User: How does a small helical binder grip a site where exposed, greasy β-strand side chains lie among charged groups and loops? The target is a chorismate lyase from Actinomycetes, and the binder has 92 residues.

Target: MDSRDIDDAQDLDQAVRTISLWARDTDNFTQIVSRWLQCPVEYVLLSQSRRTVTEEHATALDIPIDSVALHRHGLLQVTSPGSPIVVADVRATVVERRLSPSAQEALRQGKIPLGVVLGEYRLRRHTRAVTPTAEEDCQGQQALRVKATLTTAGELVAVVDETIYRRLLNYWGTPPGHQIEERKEA

Starting binder: SEEARQEIRELWEEKKGSLTDPKPFMAKVAFLAQNFPGFIVVVVQQAIKVLAEMEKEKAKEILEELRKNYPKSFAKAKNDPEYGALIEQIQN

Folding the sequences together gives this model.
């Protein structure tokens, strides 16, 4: 075993520890991802629907077990030649009735990221868990799971479940577009 | 594995809402292809099935994006009797 193998394992462990600390301290998940890459990231909303909450989420939000909440699933991605590179995802469960009418309408339109909508209402984020994922989970693609609650003006309004993918860690300080080979014609 | 194929199918079942717009559709394709890298052909095949149920002009636009971004998997789908027929249905 040579020293490069040990240094690579330490570098990965250090990367996971570093981004875990950022995730614990942030009010803005997108910001820590863009900070890691040293470039802006794009949020893309994949789906939004009203569904019955899980027991876990009902407890975390202090709402009845059979409550209906707004479920949102979005991705954080970076532009590259060809298809975009998905570096993280965000799943959110939002208690719409605890939001102002204007925030509810903005969310129903489905075009504005949750953090932008809530940012105008004294948003605070409380990270509840940061968990490194096992290498065999989800085809070995996940690095970190983050669970947090969001409040506006002191009231619980959402829970978020965020996944950071291992491919994000591979691009520390270097946007993916700068490392990608020139795409050839078929 | 059959477990990965089933997982891909289940993740496509969260299909509503934004699946009719090219950007979120292609983002979902990228999400699945990057999380299941040994199964890109399956991801593209499932995307084609979804497109076959979509309004034709939107489906044509997204189908062309699939061809551009996943040319090898698209070619395999076009040569498959089932998915090739779906591609023809969308294009015509």
């Amino acid at each position: 075993m040579d020293s490069r193998d040990i240094d690579d394992a330490q570098d990965l462990d250090q990367a996971v520890r570093t981004i875990s600390l950022w995730a614990r301290d942030t009010d803005n998940f997108t910001q820590i991802v863009s900070r890691w890459l040293q470039c802006p990231v794009e949020y893309v909303l994949l789906s939004q629907s009203r569904r019955t909450v899980t027991e876990e989420h009902a407890t975390a939000l202090d709402i009845p077990i059979d409550s209906v909440a707004l479920h949102r699933h979005g991705l954080l991605q970076v532009t590259s030649p060809g298809s975009p590179i998905v570096v993280a995802d965000v799943r959110a469960t939002v208690v719409e009735r605890r939001l102002s009418p204007s925030a509810q309408e903005a969310l129903r339109q489905g075009k504005i990221p949750l953090g932008v909508v809530l940012g105008e209402y004294r948003l605070r984020r409380h990270t509840r868990a940061v968990t490194p994922t096992a290498e065999e989970d989800c085809q070995g693609q996940q690095a970190l799971r983050v669970k947090a609650t969001l409040t506006t003006a002191g009231e619980l309004v959402a829970v978020v479940d965020e996944t950071i993918y291992r491919r994000l860690l591979n691009y520390w300080g270097t946007p993916p577009g700068h490392q990608i080979e020139e795409r050839k014609e078929a | 594995s059959e477990e990965a194929r089933q997982e891909i199918r289940e993740l496509w079942e969260e299909k509503k809402g934004s699946l009719t717009d090219p950007k979120p559709f292609m983002a979902k394709v990228a999400f699945l292809a990057q999380n299941f890298p040994g199964f890109i052909v399956v991801v593209v095949q499932q995307a084609i099935k979804v497109l076959a149920e979509m309004e034709k002009e939107k489906a044509k636009e997204i189908l062309e994006e699939l061809r551009k971004n996943y040319p090898k998997s698209f070619a395999k789908a076009k040569n498959d009797p089932e998915y090739g027929a779906l591609i023809e249905q969308i294009q015509n």

Advisor: It has to cover nonpolar surface while giving partners to the polar groups it buries. Every structure and change in binding described here is computed, not measured.

User: The starting binder is the first reference. Its Ile40, in helix 3, has no steady target contact. What does I40T do to affinity?

Advisor: It raises predicted affinity, and this mutant becomes the reference. Thr40 makes no steady contact either, so the effect is probably indirect. Binder Pro37 now packs on target Gln141, while binder Asn69 loses a hydrogen bond to target Ser83.

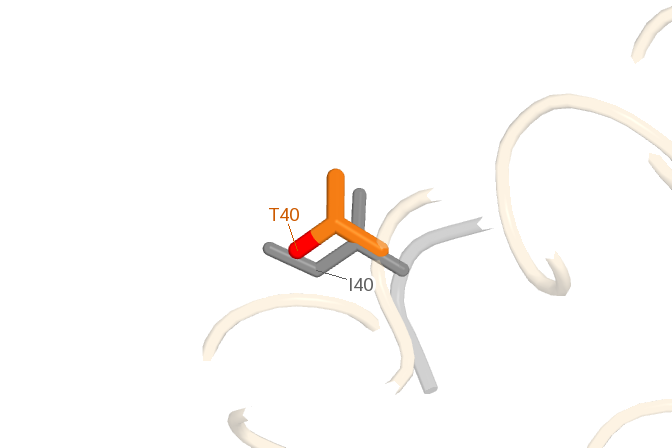
I40T has no target residue near enough to draw; close-ups show old side chains gray, new ones orange and target residues blue. Here and below, any dashes link polar atoms that lie close in one sampled model; the description keeps to bonds found in a majority of the models.

User: In helix 1, binder Lys15 touches target Ser47 and hydrogen-bonds to Ser49, near the like-charged Arg51. What consequence does K15Y have?

Advisor: Predicted binding is about the same, so the reference stays. The tyrosine packs on target Leu46, Ser47 and His73 and hydrogen-bonds to His73, perhaps trading one set of contacts for an equivalent one.

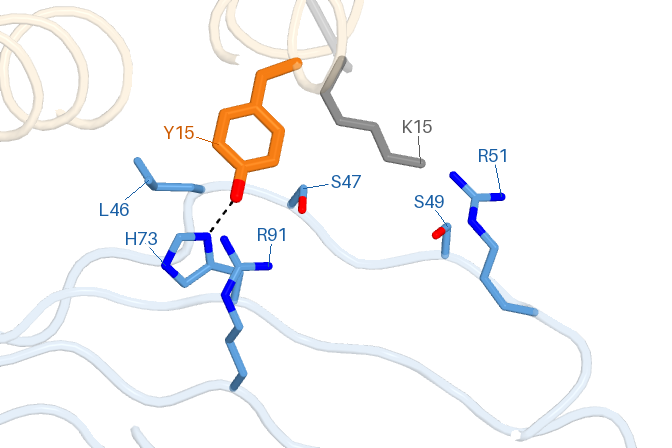
K15Y with target Leu46, Ser47, Ser49, Arg51 and His73.

User: Binder Phe31, in helix 2, packs on target His73, Leu75, Val86 and Tyr165; binder Ser73 has no steady contact. F31A/S73A: keep or toss?

Advisor: Toss; modelled binding worsens. Ala31 reaches only target Val86, and binder Ala73 makes no steady contact. Lost packing is the likely cause, though neither edit is isolated.

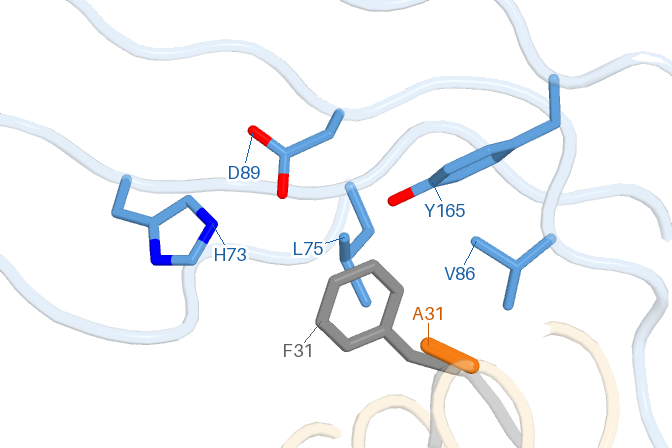
F31A with target His73, Leu75, Val86 and Tyr165.

User: Binder Pro24 grazes target Val44, Leu45 and Leu46, while binder Val29 lacks steady contacts. Predict the outcome of K15Y/P24T/V29T/F31N, which also revisits Lys15 and Phe31.

Advisor: Complex formation is predicted to be favoured, making this the reference. Binder Asn31 packs on target Leu75, Val86 and Tyr165 and hydrogen-bonds to Tyr165 and Arg167, so an amide may suit this partly polar patch. Binder Thr24 packs on target Val44 and Leu46, Tyr15 repeats its earlier contacts, and Thr29 makes none. No single edit can take the credit.

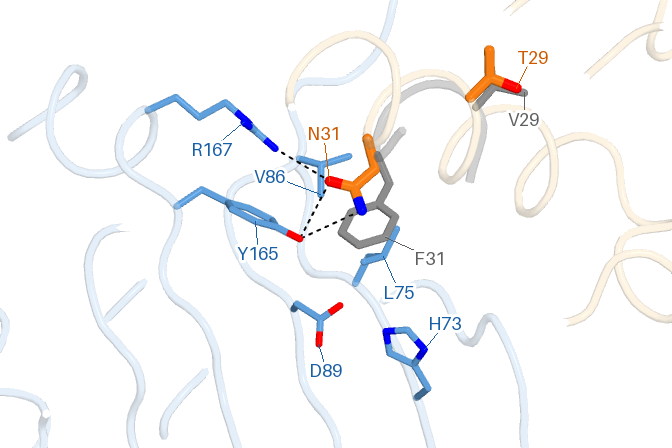
F31N and V29T with target Leu75, Val86, Tyr165 and Arg167.

User: Binder Thr24 lies on target Val44 and Leu46; binder Val42, in helix 3, has no steady contact. How does T24P/V42F affect affinity?

Advisor: Predicted affinity hardly moves, and the reference stands. Pro24 keeps only target Val44, and Phe42 makes no steady contact. Binder Leu19 and Lys23 gain packing on target Leu46 and Val44, respectively, possibly compensating.

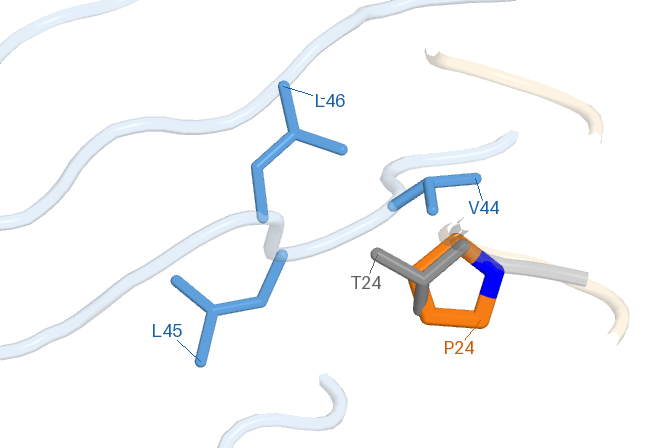
T24P with target Val44, Leu45 and Leu46.

User: What consequence does V42F have alone, at that same noncontacting position?

Advisor: Predicted binding becomes far weaker, so it is dropped. Phe42 still has no steady target contact, and the contacts do not explain why it is tolerated only alongside T24P.

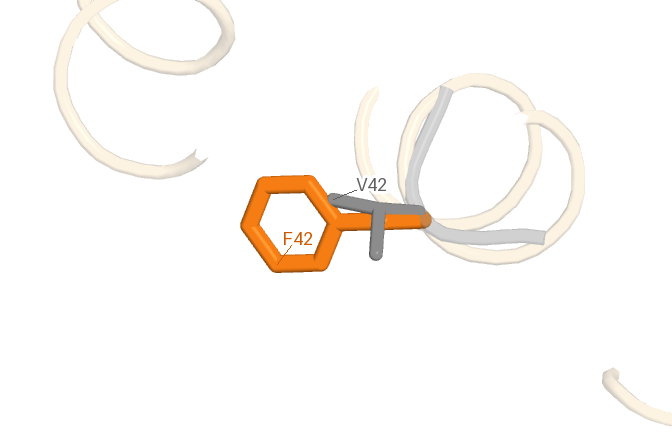
V42F, with no target residue near enough to draw.

User: Binder Glu14 grazes target Arg91, and binder Tyr15 bonds to target His73. Binder Lys23 salt-bridges target Glu42, and binder Asn35 contacts target Tyr165 and Arg167. E14A/Y15P/K23W/N35G: keep or toss?

Advisor: Toss; predicted binding is far worse, with no reliable placement of the binder. Several polar contacts are removed together, and proline and glycine may also destabilize the helices.

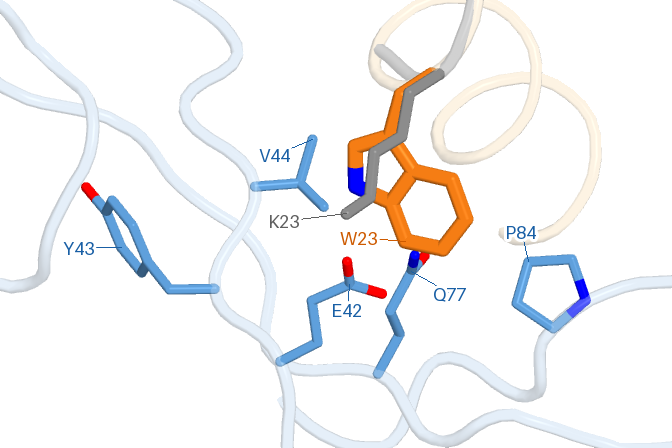
K23W, laid onto the reference pose, with target Glu42, Val44 and Gln77.

User: Predict the outcome of K23N/T24Y, replacing the binder's salt bridge to target Glu42 and its threonine on target Val44 and Leu46.

Advisor: Complex formation is predicted to be strongly disfavoured, so the reference stays. No trustworthy pose emerges. Charge loss or crowding by tyrosine could be responsible.

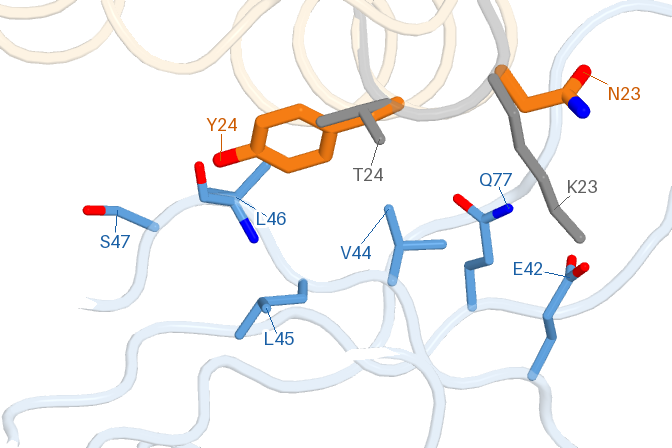
T24Y and K23N, laid onto the reference pose, with target Glu42, Val44 and Leu46.

User: Binder Gln34 hydrogen-bonds to target Arg167 and the backbone of Pro84 and Val86. Binder Phe36 packs on target Gln139, binder Tyr70 bonds to target Ser83, and binder Tyr15 to target His73. What does Y15F/Q34E/F36Y/Y70E do to affinity?

Advisor: It sharply reduces predicted affinity and is discarded. The binder's position is uncertain. Glutamate cannot donate hydrogen bonds as glutamine does, one plausible cause among four edits.

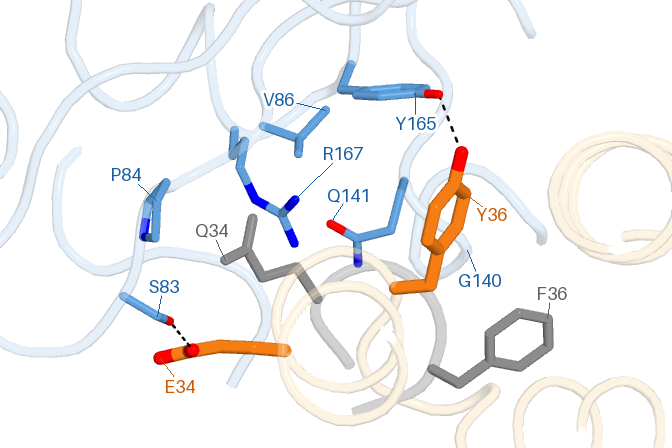
Q34E and F36Y with target Pro84, Val86, Gln141 and Arg167.

User: Binder Asn35 packs on target Tyr165 and hydrogen-bonds to Arg167. What follows from N35M?

Advisor: Modelled binding becomes much weaker, so Asn35 stays. Methionine packs on target Cys138 and Tyr165 but cannot replace the bond to Arg167, and binder Asn31 and Gln34 also lose side-chain bonds to that arginine. The three amides seem to work as a network.

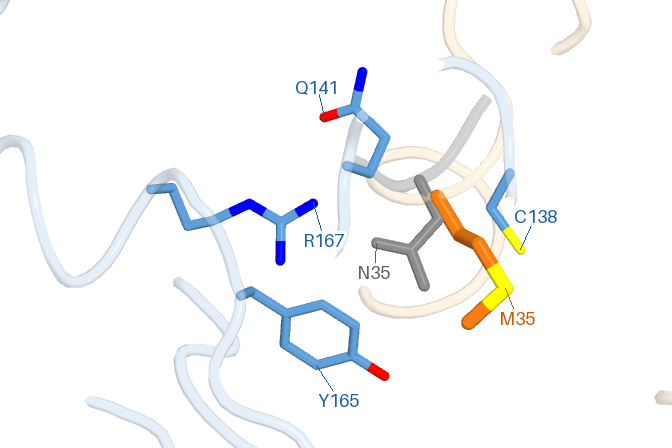
N35M with target Cys138, Tyr165 and Arg167.

User: Binder Lys28 only brushes target Leu46 and Leu75, near where binder Thr24 meets target Val44 and Leu46. T24P/K28F: keep or toss?

Advisor: Keep; predicted binding improves, and this becomes the reference. Pro24 packs on target Val44 and Phe28 on target Leu46. Binder Leu19 also reaches Leu46, and binder Ser18 bonds to its backbone, although binder Tyr70 loses its bond to target Ser83. Better nonpolar cover of Leu46 may explain the gain, but K28F is not isolated.

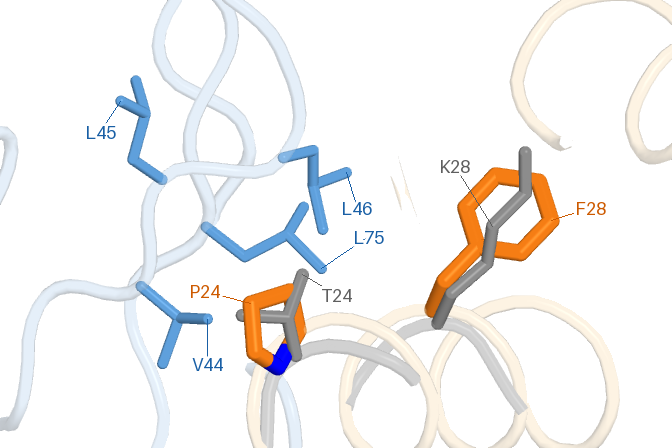
T24P and K28F with target Val44, Leu46 and Leu75.

User: Binder Tyr70, in a loop, now packs on target Glu185, which binder Pro71 just brushes. Predict the outcome of Y70F/P71Q.

Advisor: Complex formation is predicted to be essentially unaffected, leaving the reference in place. Phe70 packs on target Ser83 instead, and Gln71 has no steady contact, suggesting an adaptable edge of the interface.

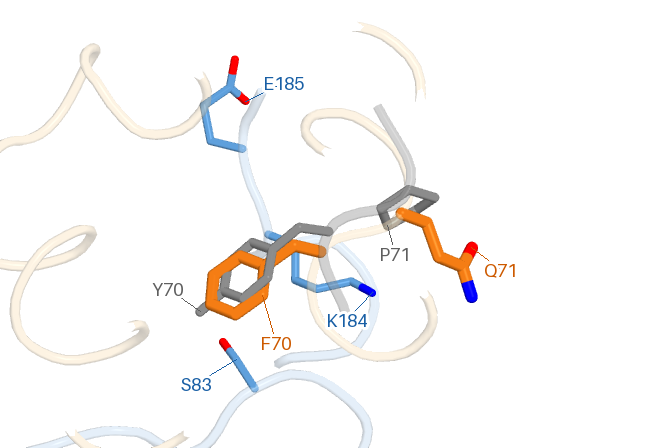
Y70F and P71Q with target Ser83, Lys184 and Glu185.

User: Binder Lys23 pairs with target Glu42, and binder Gln34 bonds to target Pro84, Val86 and Arg167. Binder Phe36 and Tyr70 rest on target Gln139 and Glu185. What does K23V/Q34M/F36L/Y70W do to affinity?

Advisor: It lowers predicted affinity and is not kept. On the target, Val23 touches Val44, Met34 packs on Ile85 and Arg167, Leu36 scarcely reaches Gln139, and Trp70 covers Ser83 and Glu185. Packing probably fails to repay the lost salt bridge and hydrogen bonds.

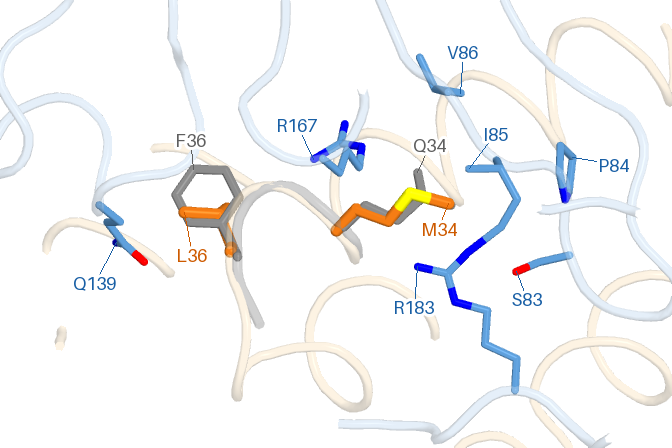
Q34M and F36L with target Pro84, Ile85, Val86, Gln139 and Arg167.

User: What consequence does Y70F have alone, changing the binder ring that rests on target Glu185?

Advisor: Almost none for predicted binding, so the reference holds. The ring again moves to target Ser83, and the hydroxyl appears dispensable.

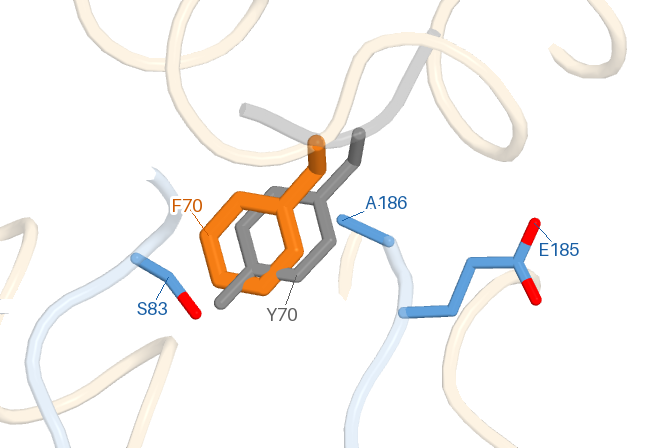
Y70F with target Ser83, Glu185 and Ala186.

User: Binder Phe28 and Ala30 pack on target Leu46 and Pro84, while binder Lys23 and Gln34 hold their polar contacts. K23D/F28T/A30N/Q34V: keep or toss?

Advisor: Toss; modelled binding is far worse, and no dependable pose results. Aspartate may repel target Glu42 and valine lacks the hydrogen-bonding amide, but blame cannot be apportioned.

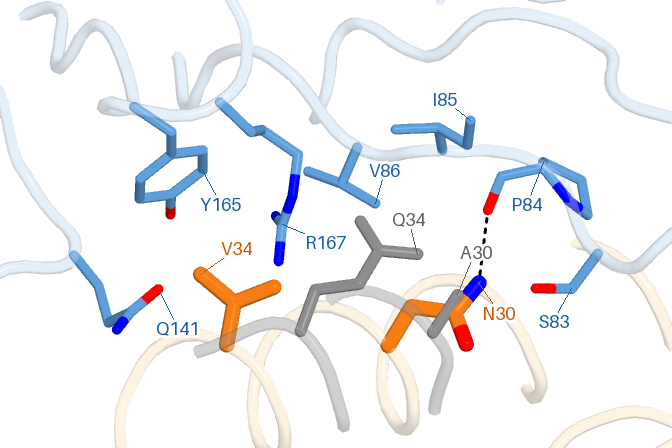
Q34V and A30N with target Pro84, Val86 and Arg167.

User: Binder Ala30 sits against target Pro84. Predict the outcome of A30K.

Advisor: Complex formation is predicted to be heavily disfavoured, so alanine stays. Lys30 bonds to the backbone of target Pro84, but binder Gln34 loses its own bond there. Binder Asn35 and Asn69 also lose bonds to target Tyr165 and Ser83. The long side chain probably disturbs a close fit.

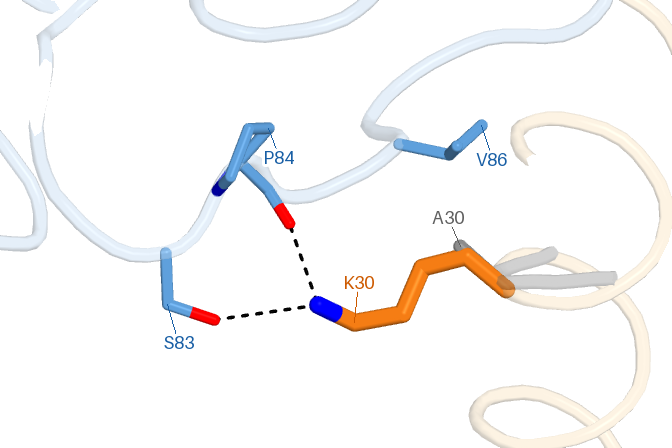
A30K with target Ser83, Pro84 and Val86.

User: Binder Ser18, in helix 1, bonds to the backbone of target Leu46 and packs on Ser47. What does S18Q do to affinity?

Advisor: It leaves predicted affinity about level, and the reference is retained. Gln18 only skims both residues, so the serine's bond seems to add little.

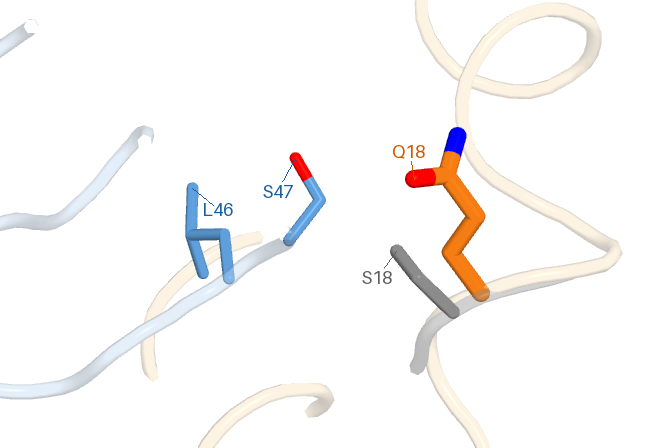
S18Q with target Leu46 and Ser47.

User: Which design is best overall, and what does this target want?

Advisor: The best is the reference reached with T24P/K28F. It carries K15Y/K28F/V29T/F31N/I40T relative to the start, with Pro24 restored. Its modelled interface is confident and its predicted binding far better.

Final binder: SEEARQEIRELWEEYKGSLTDPKPFMAFTANLAQNFPGFTVVVVQQAIKVLAEMEKEKAKEILEELRKNYPKSFAKAKNDPEYGALIEQIQN

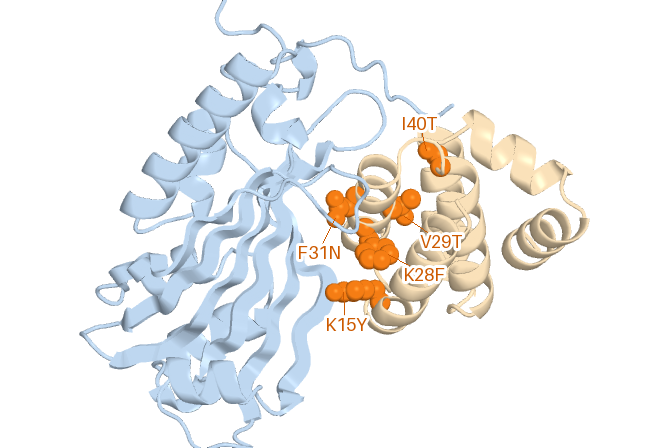
The final complex, with the target pale blue, the binder pale orange and side chains differing from the start as orange spheres.

The predictions favour an interface carried by binder helix 2. Amides at binder positions 31, 34 and 35 engage target Tyr165, Arg167 and the backbone of Pro84 and Val86, with the clearest evidence for Asn35. Binder position 30 suits a small side chain against target Pro84.

Along the target strand, the favoured design covers Val44 with binder Pro24 and Ala27, covers Leu46 with binder Leu19 and Phe28, and pairs Glu42 with binder Lys23. That lysine is never changed alone, but every mutant lacking it fares worse. Binder positions 15, 18 and 70 tolerate some variation.

The predictions argue against swapping the amide network for nonpolar packing, putting a long side chain at position 30, or assuming that residues without target contacts, such as binder positions 40 and 42, are inconsequential.